An arginine on a short helix of the target, a DUF2849 domain-containing protein from Alphaproteobacteria, meets two helices of an 88-residue minibinder at once. In the starting design it rests against a threonine from helix 3 and pairs with an aspartate from helix 4. Basic and aliphatic target residues surround it, while a separate leucine-bearing loop faces binder helices 1 and 4.

Target sequence: MKVITANRLLDGDVVWLGAGNAWVERITMAEVFEGKDAVAGALATGAAAEKNQEVVGVYDTDVTLENGVITPKRLREKIRAAGPTTHPNLGKQAQAVSA

Starting binder: SNLEKRLSLALSELIKLMVKKAGVDAKEMKIYAKEAIKIVMSADYKKDEDSVTLLLDEVGKEVPKNAPEKNYNFINLMLDIMADIIMQ

In silico complex, binder last:
């Protein structure tokens, strides 16, 4: 299982490809792709968005569903999903608790 | 060194894009890039994915709390690119 991730060029925020080819700001809203053909199609969608200068650095990354929650396998991707840092005072993790 | 040159080139190209498309301050972003490269070149760390990730996470905490969120996000994008280059 994979999700497609990039950074939004307007503000640099970490985003994922969601339903309807929308770029979402939380990994919980991301679309999960299974199989080489689905991932290739999703990467093509991301490449078009990159060419259109909506996002930069498009790639796929491995995830699992842990208690129904999309969970990245790689530490780097876990940090991106929670916030760009492990420090609780910065990034998405600092904002999510307040909401 | 070859690593330093690869990091410098990649971040310079990224900064050009950030200036052109997002209007970030080139001077400020170049300062952060130079400082990040300096730390990477002087640091003692294992060249594995997790160690590099943690090193760059520590570099990223130097971002001032009062900095606009846009600068914080772009600094972390630079660090992500650096991680990829280090692991090549």

Every structure and every judgment of binding here comes from computation rather than experiment.

The first variant changes binder Pro64 to Lys and Asn76 to Gly, and predicted binding goes up sharply. Neither original residue holds a steady contact; afterwards Lys64 only grazes target Thr85, and Gly76 stays unengaged. Elsewhere, binder Leu17 and Lys20 reach target Gln53 and binder Phe74 meets target Leu10, although binder Glu69 loses its hydrogen bond to target Gln95. Removing a proline from helix 3 may let the fold settle differently, but neither mutation can be credited alone. Both carry forward in the running best.

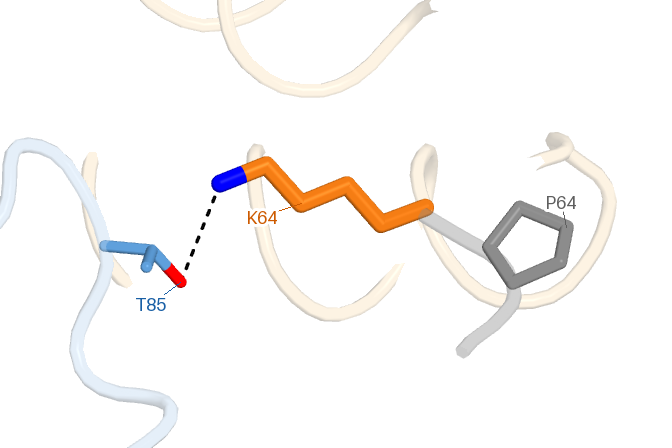
Pro64 to Lys near target Thr85, with the old binder overlaid on the new pose, the old side chain gray, the new one orange and the target residue blue. Throughout, dashed lines are the polar contacts of just the one model drawn; a bond that most other predictions lack is treated as absent in the text.

For Lys20 to Thr, Asp57 to Leu and Phe74 to Gln, the predicted call is no difference. Thr20 gives up the hydrogen bond to target Gln53, and Gln74 merely skims the target loop from Leu9 to Gly12, where the ring had packed. Leu57 gains contact with target Ile79, a nonpolar pairing that may offset those losses. The running best stands.

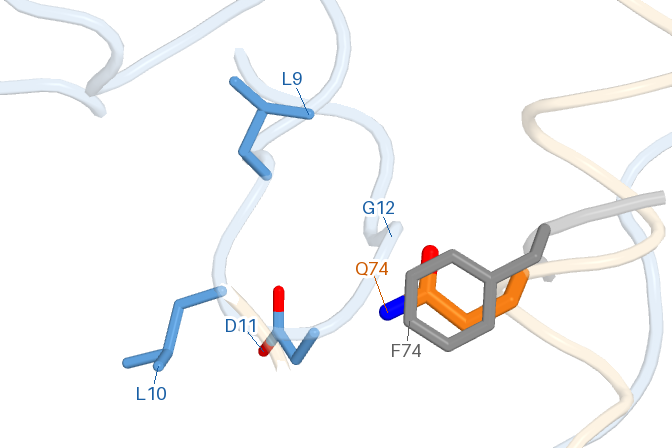
Phe74 to Gln beside target Leu9, Leu10, Asp11 and Gly12.

With Lys21 to Gln and Ile85 to Val, modelled affinity improves on the running best. On helix 1, Gln21 keeps the lysine's packing against target Leu9 and Gln53 and adds a hydrogen bond to the latter, while binder Leu17 also settles on Leu9. Position 85 has no steady contact in either form, so the amide, able both to donate and to accept hydrogen bonds, is the likelier contributor. Both mutations are kept.

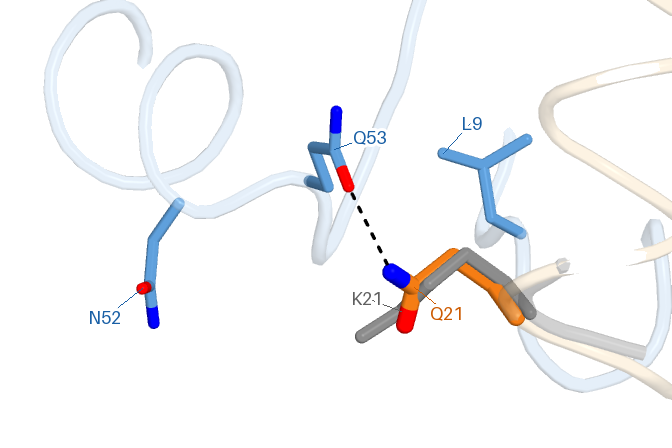
Lys21 to Gln beside target Leu9, Asn52 and Gln53.

Once Asp57 to Glu, Ala83 to His and Asp84 to Pro are in the sequence, affinity is expected to be higher. Two larger side chains turn glancing contacts into packing: Glu57 against target Ile79, and His83 against target Arg76. Binder Asp80 also gains a hydrogen bond to target Asn7. These gains apparently outweigh the lost salt bridge from position 84 to target Arg76 and the lost contact of binder Asn73 with target Asp13. All three mutations enter the running best.

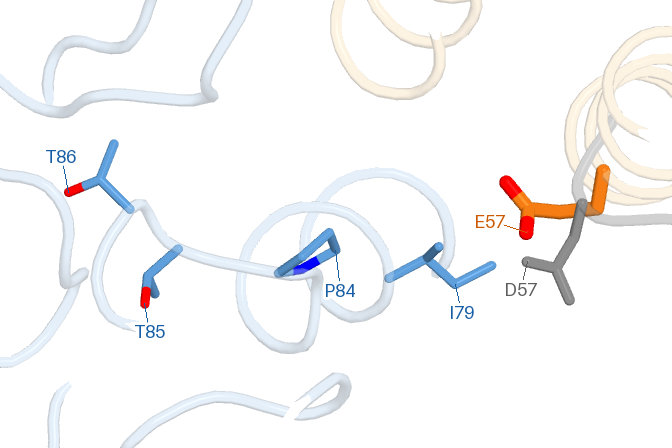
Asp57 to Glu near target Ile79, Pro84, Thr85 and Thr86.

The variant with Gln21 to Arg and His83 to Tyr is predicted to bind about as well as the running best. Arg21 still lies on target Leu9 and Gln53, now bonding to the Gln53 backbone, and tyrosine replaces histidine against target Arg76. Each seems to do its predecessor's job, and neither is adopted.

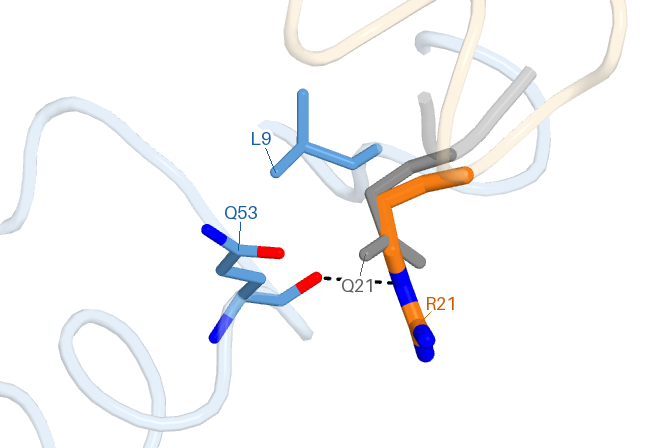
Gln21 to Arg beside target Leu9 and Gln53.

On changing Leu17 to Lys and Glu57 to Arg, computed binding stays put, as does the running best. Lys17 retains target Leu9, but both it and binder Lys20 let go of target Gln53. Arg57 lies against target Ile79 as glutamate did, suggesting that this contact uses the side chain's methylene groups more than its charge.

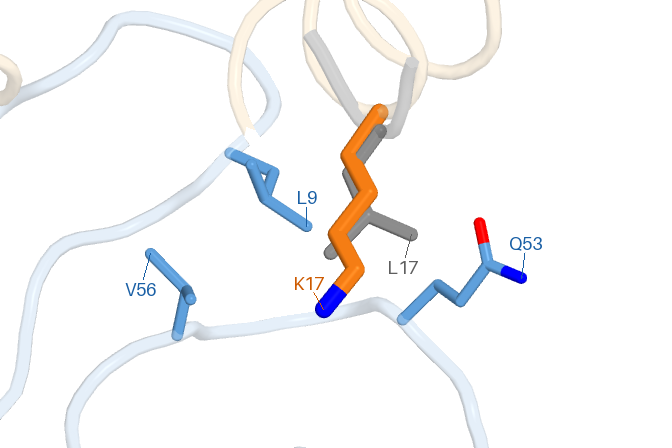
Leu17 to Lys near target Leu9, Gln53 and Val56.

Gln21 to Lys with His83 to Phe draws a prediction of no difference and is set aside. Phe83 preserves a ring against target Arg76, while Lys21 keeps its packing but loses the hydrogen bond to target Gln53. Either that bond matters little, or there is compensation from binder Asp80 pairing with target Arg76 and binder Ile81 reaching target Val56.

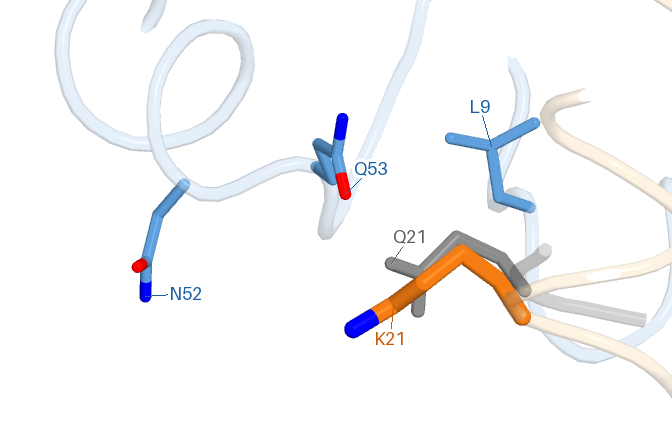
Gln21 to Lys beside target Leu9, Asn52 and Gln53.

With Thr53 to Leu and Phe74 to Tyr, predicted affinity declines from the running best. Leu53 adds target Ile79 to its contacts with Leu75 and Arg76, but its helix 3 neighbours Asp50, Leu54 and Glu57 lose their hold on that target helix. The larger side chain may prop the helices apart. Tyr74, meanwhile, trades packing on target Leu10 for a hydrogen bond to its backbone. Either could be responsible, and both are dropped.

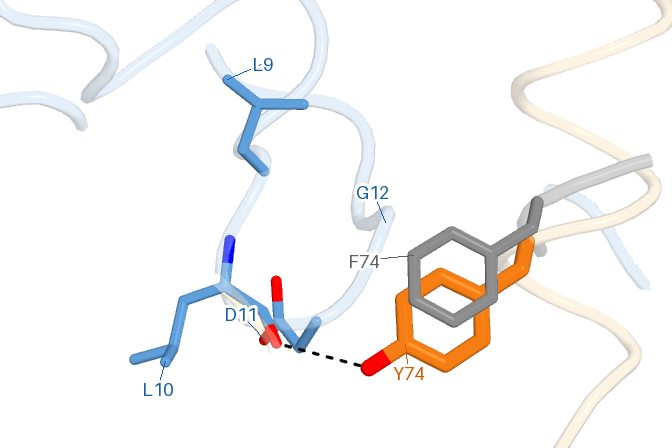
Phe74 to Tyr beside target Leu9, Leu10, Asp11 and Gly12.

Once Lys20 to Met and Glu49 to Arg are in place, expected affinity is far lower, and the pair is discarded. Met20 loses the hydrogen bond to target Gln53, and Arg49 loses the salt bridge to target Arg74. Earlier variants shed the former without evident cost, so suspicion falls on position 49, where an attractive charge pair becomes a potentially repulsive one.

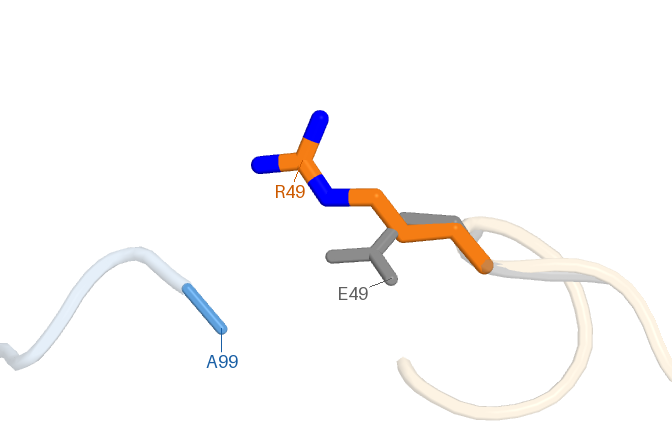
Glu49 to Arg, with target Ala99 drawn and the old binder overlaid on the new pose.

The variant with Asn73 to Ser and Leu77 to Ala is modelled as about the equal of the running best, which stays. On helix 4, serine reproduces asparagine's hydrogen bond to the backbone of target Asp11 and its contact with Gly12. Ala77 keeps target Asn7 and exchanges Val56 for Gly12. Small side chains appear sufficient along this stretch.

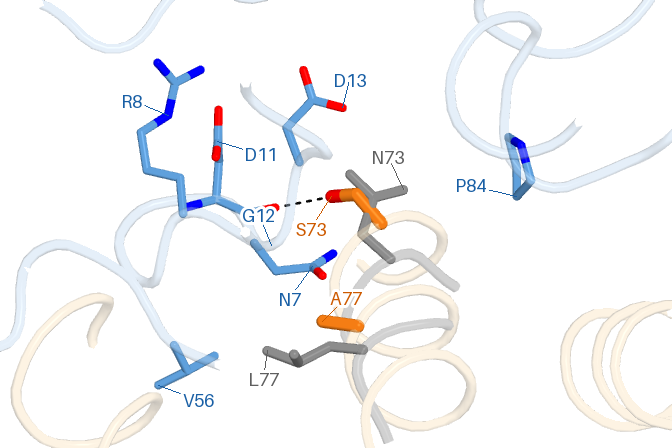
Leu77 to Ala and Asn73 to Ser near target Asn7, Asp11, Gly12 and Val56.

For Gln21 to Lys with His83 to Tyr, predicted binding holds steady. Lys21 again lacks the hydrogen bond to target Gln53, while Tyr83 covers target Arg76 and binder Asp80 gains a salt bridge to it. Nothing carries forward, but the result suggests that several flat rings suit this arginine.

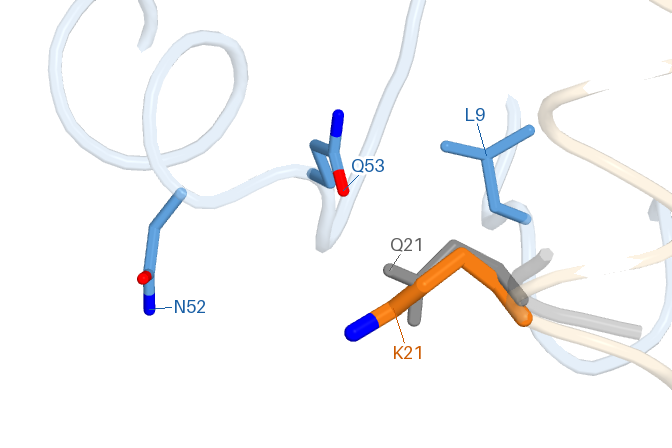
Gln21 to Lys with target Leu9, Asn52 and Gln53.

For Leu77 to Asn and Asp80 to Trp, the computed call is far worse. Trp80 spreads over target Arg76, Ile79 and Arg80 and keeps a backbone hydrogen bond with Arg76, but forfeits the carboxylate's salt bridge to Arg80 and hydrogen bond to Asn7. Asn77 bonds to target Asn7 while leaving Val56, and binder Asn73 loses its bond to target Asp11. Added bulk seems a poor substitute for the original polar network, and neither mutation is kept.

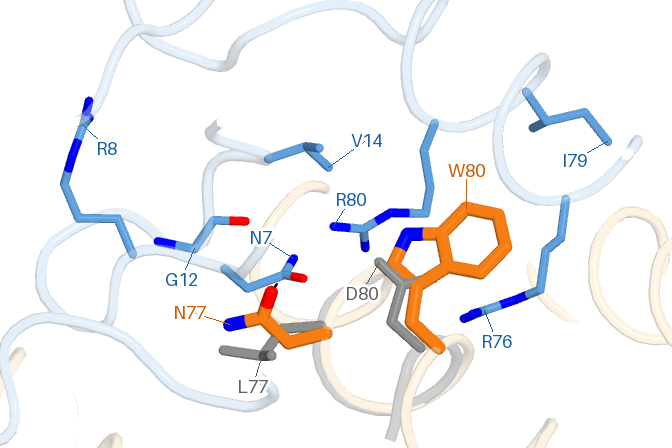
Asp80 to Trp and Leu77 to Asn near target Asn7, Arg76, Ile79 and Arg80.

With Leu17 to Trp and Ala22 to Trp, predicted affinity falls far below the running best, which is retained. Beforehand, Leu17 touches target Leu9 and Gln53, and Ala22 sits against target Leu10. The variant cannot be placed reliably on the target, so no new contacts explain the drop. Crowding by two indoles on helix 1 is one possibility.

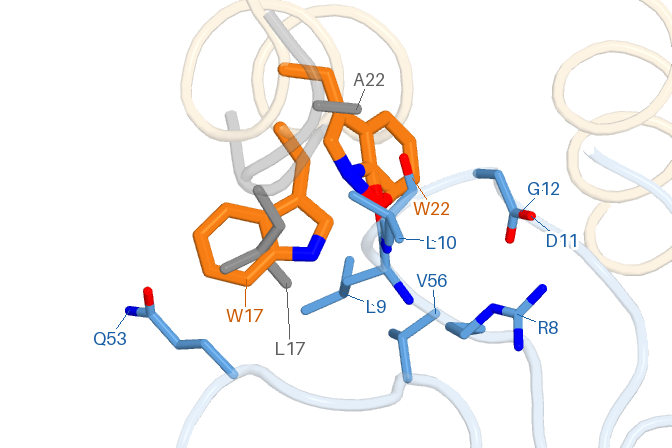
Leu17 to Trp and Ala22 to Trp, with target Leu9, Leu10 and Gln53 among the residues drawn.

Once Thr53 to Val, Phe74 to Asn and Asp80 to Gly are introduced, affinity is expected to be much lower. Val53 keeps threonine's contacts with target Leu75 and Arg76, but Asn74 only brushes the loop that phenylalanine covered. Gly80 retains the backbone bond with target Arg76 and loses Asn7 and Arg80. A second large decline without Asp80 points to its carboxylate, although neither variant isolates it and glycine may also loosen the helix. None is adopted.

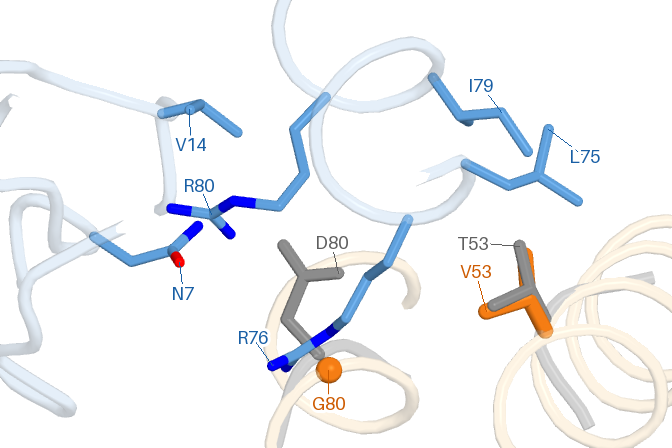
Thr53 to Val and Asp80 to Gly near target Asn7, Leu75, Arg76 and Arg80.

The variant combining Leu17 to Lys, Asn73 to Ser and Leu77 to Ala is predicted to match the running best and does not replace it. As before, binder positions 17 and 20 release target Gln53, Ser73 holds the backbone of target Asp11, and Ala77 rests on target Asn7 and Gly12. These substitutions appear tolerable even together.

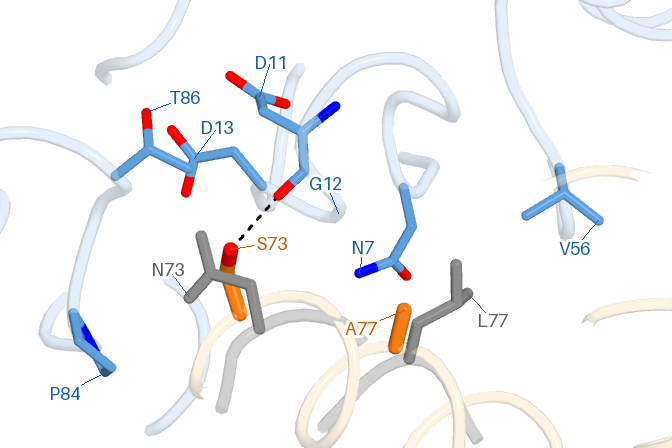
Asn73 to Ser and Leu77 to Ala near target Asn7, Asp11, Gly12 and Val56.

On changing Met18 to Leu and Asn73 to Ser, modelled binding stays about level. Leu18 packs against target Leu9, which methionine hardly reaches, and Ser73 preserves the contacts with target Asp11 and Gly12. The extra nonpolar contact brings no evident benefit, and the pair is not kept.

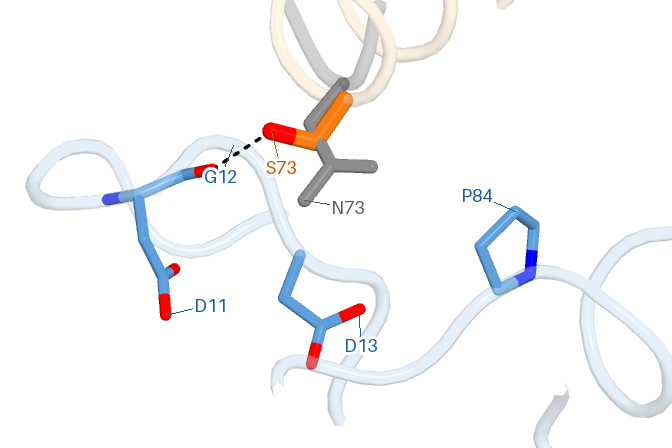
Asn73 to Ser beside target Asp11, Gly12, Asp13 and Pro84.

The best design overall carries Lys21 to Gln, Asp57 to Glu, Pro64 to Lys, Asn76 to Gly, Ala83 to His, Asp84 to Pro and Ile85 to Val. Its interface is modelled confidently, and it is predicted to bind far better than the start.

Final binder: SNLEKRLSLALSELIKLMVKQAGVDAKEMKIYAKEAIKIVMSADYKKDEDSVTLLLEEVGKEVKKNAPEKNYNFIGLMLDIMHPVIMQ

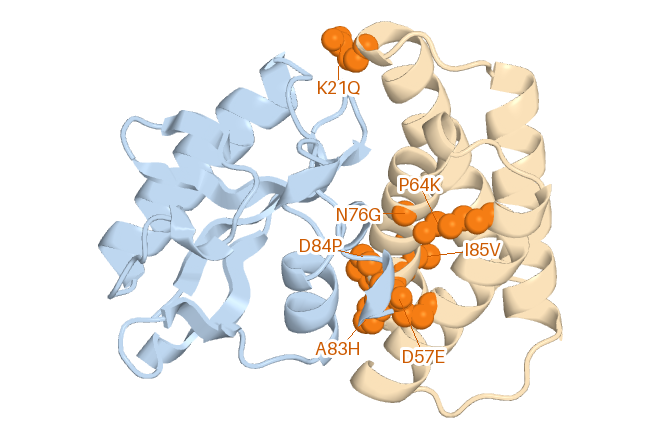
The final complex, with the target pale blue, the binder pale orange and side chains that differ from the start as orange spheres.

Against this target, the predictions favor acids facing its arginines: binder Glu49 for target Arg74, and binder Asp80 for target Arg80 and Asn7. Along the target helix, they favor a compact binder residue at 53 against Leu75, a side chain at 57 long enough to reach Ile79, and a ring at 83 against Arg76. On the target's loops, the preferred design places Phe74 over Leu10 to Gly12, a small hydrogen-bonding residue at 73 by the Asp11 backbone, and a long polar residue at 21 beside Gln53. It also keeps Lys64 and Gly76, despite their scant contact. Because the mutations come in groups, the cautions are inferences: avoid reversing the charge at binder position 49, removing the carboxylate at 80, combining Leu53 with Tyr74, or placing tryptophans at both 17 and 22.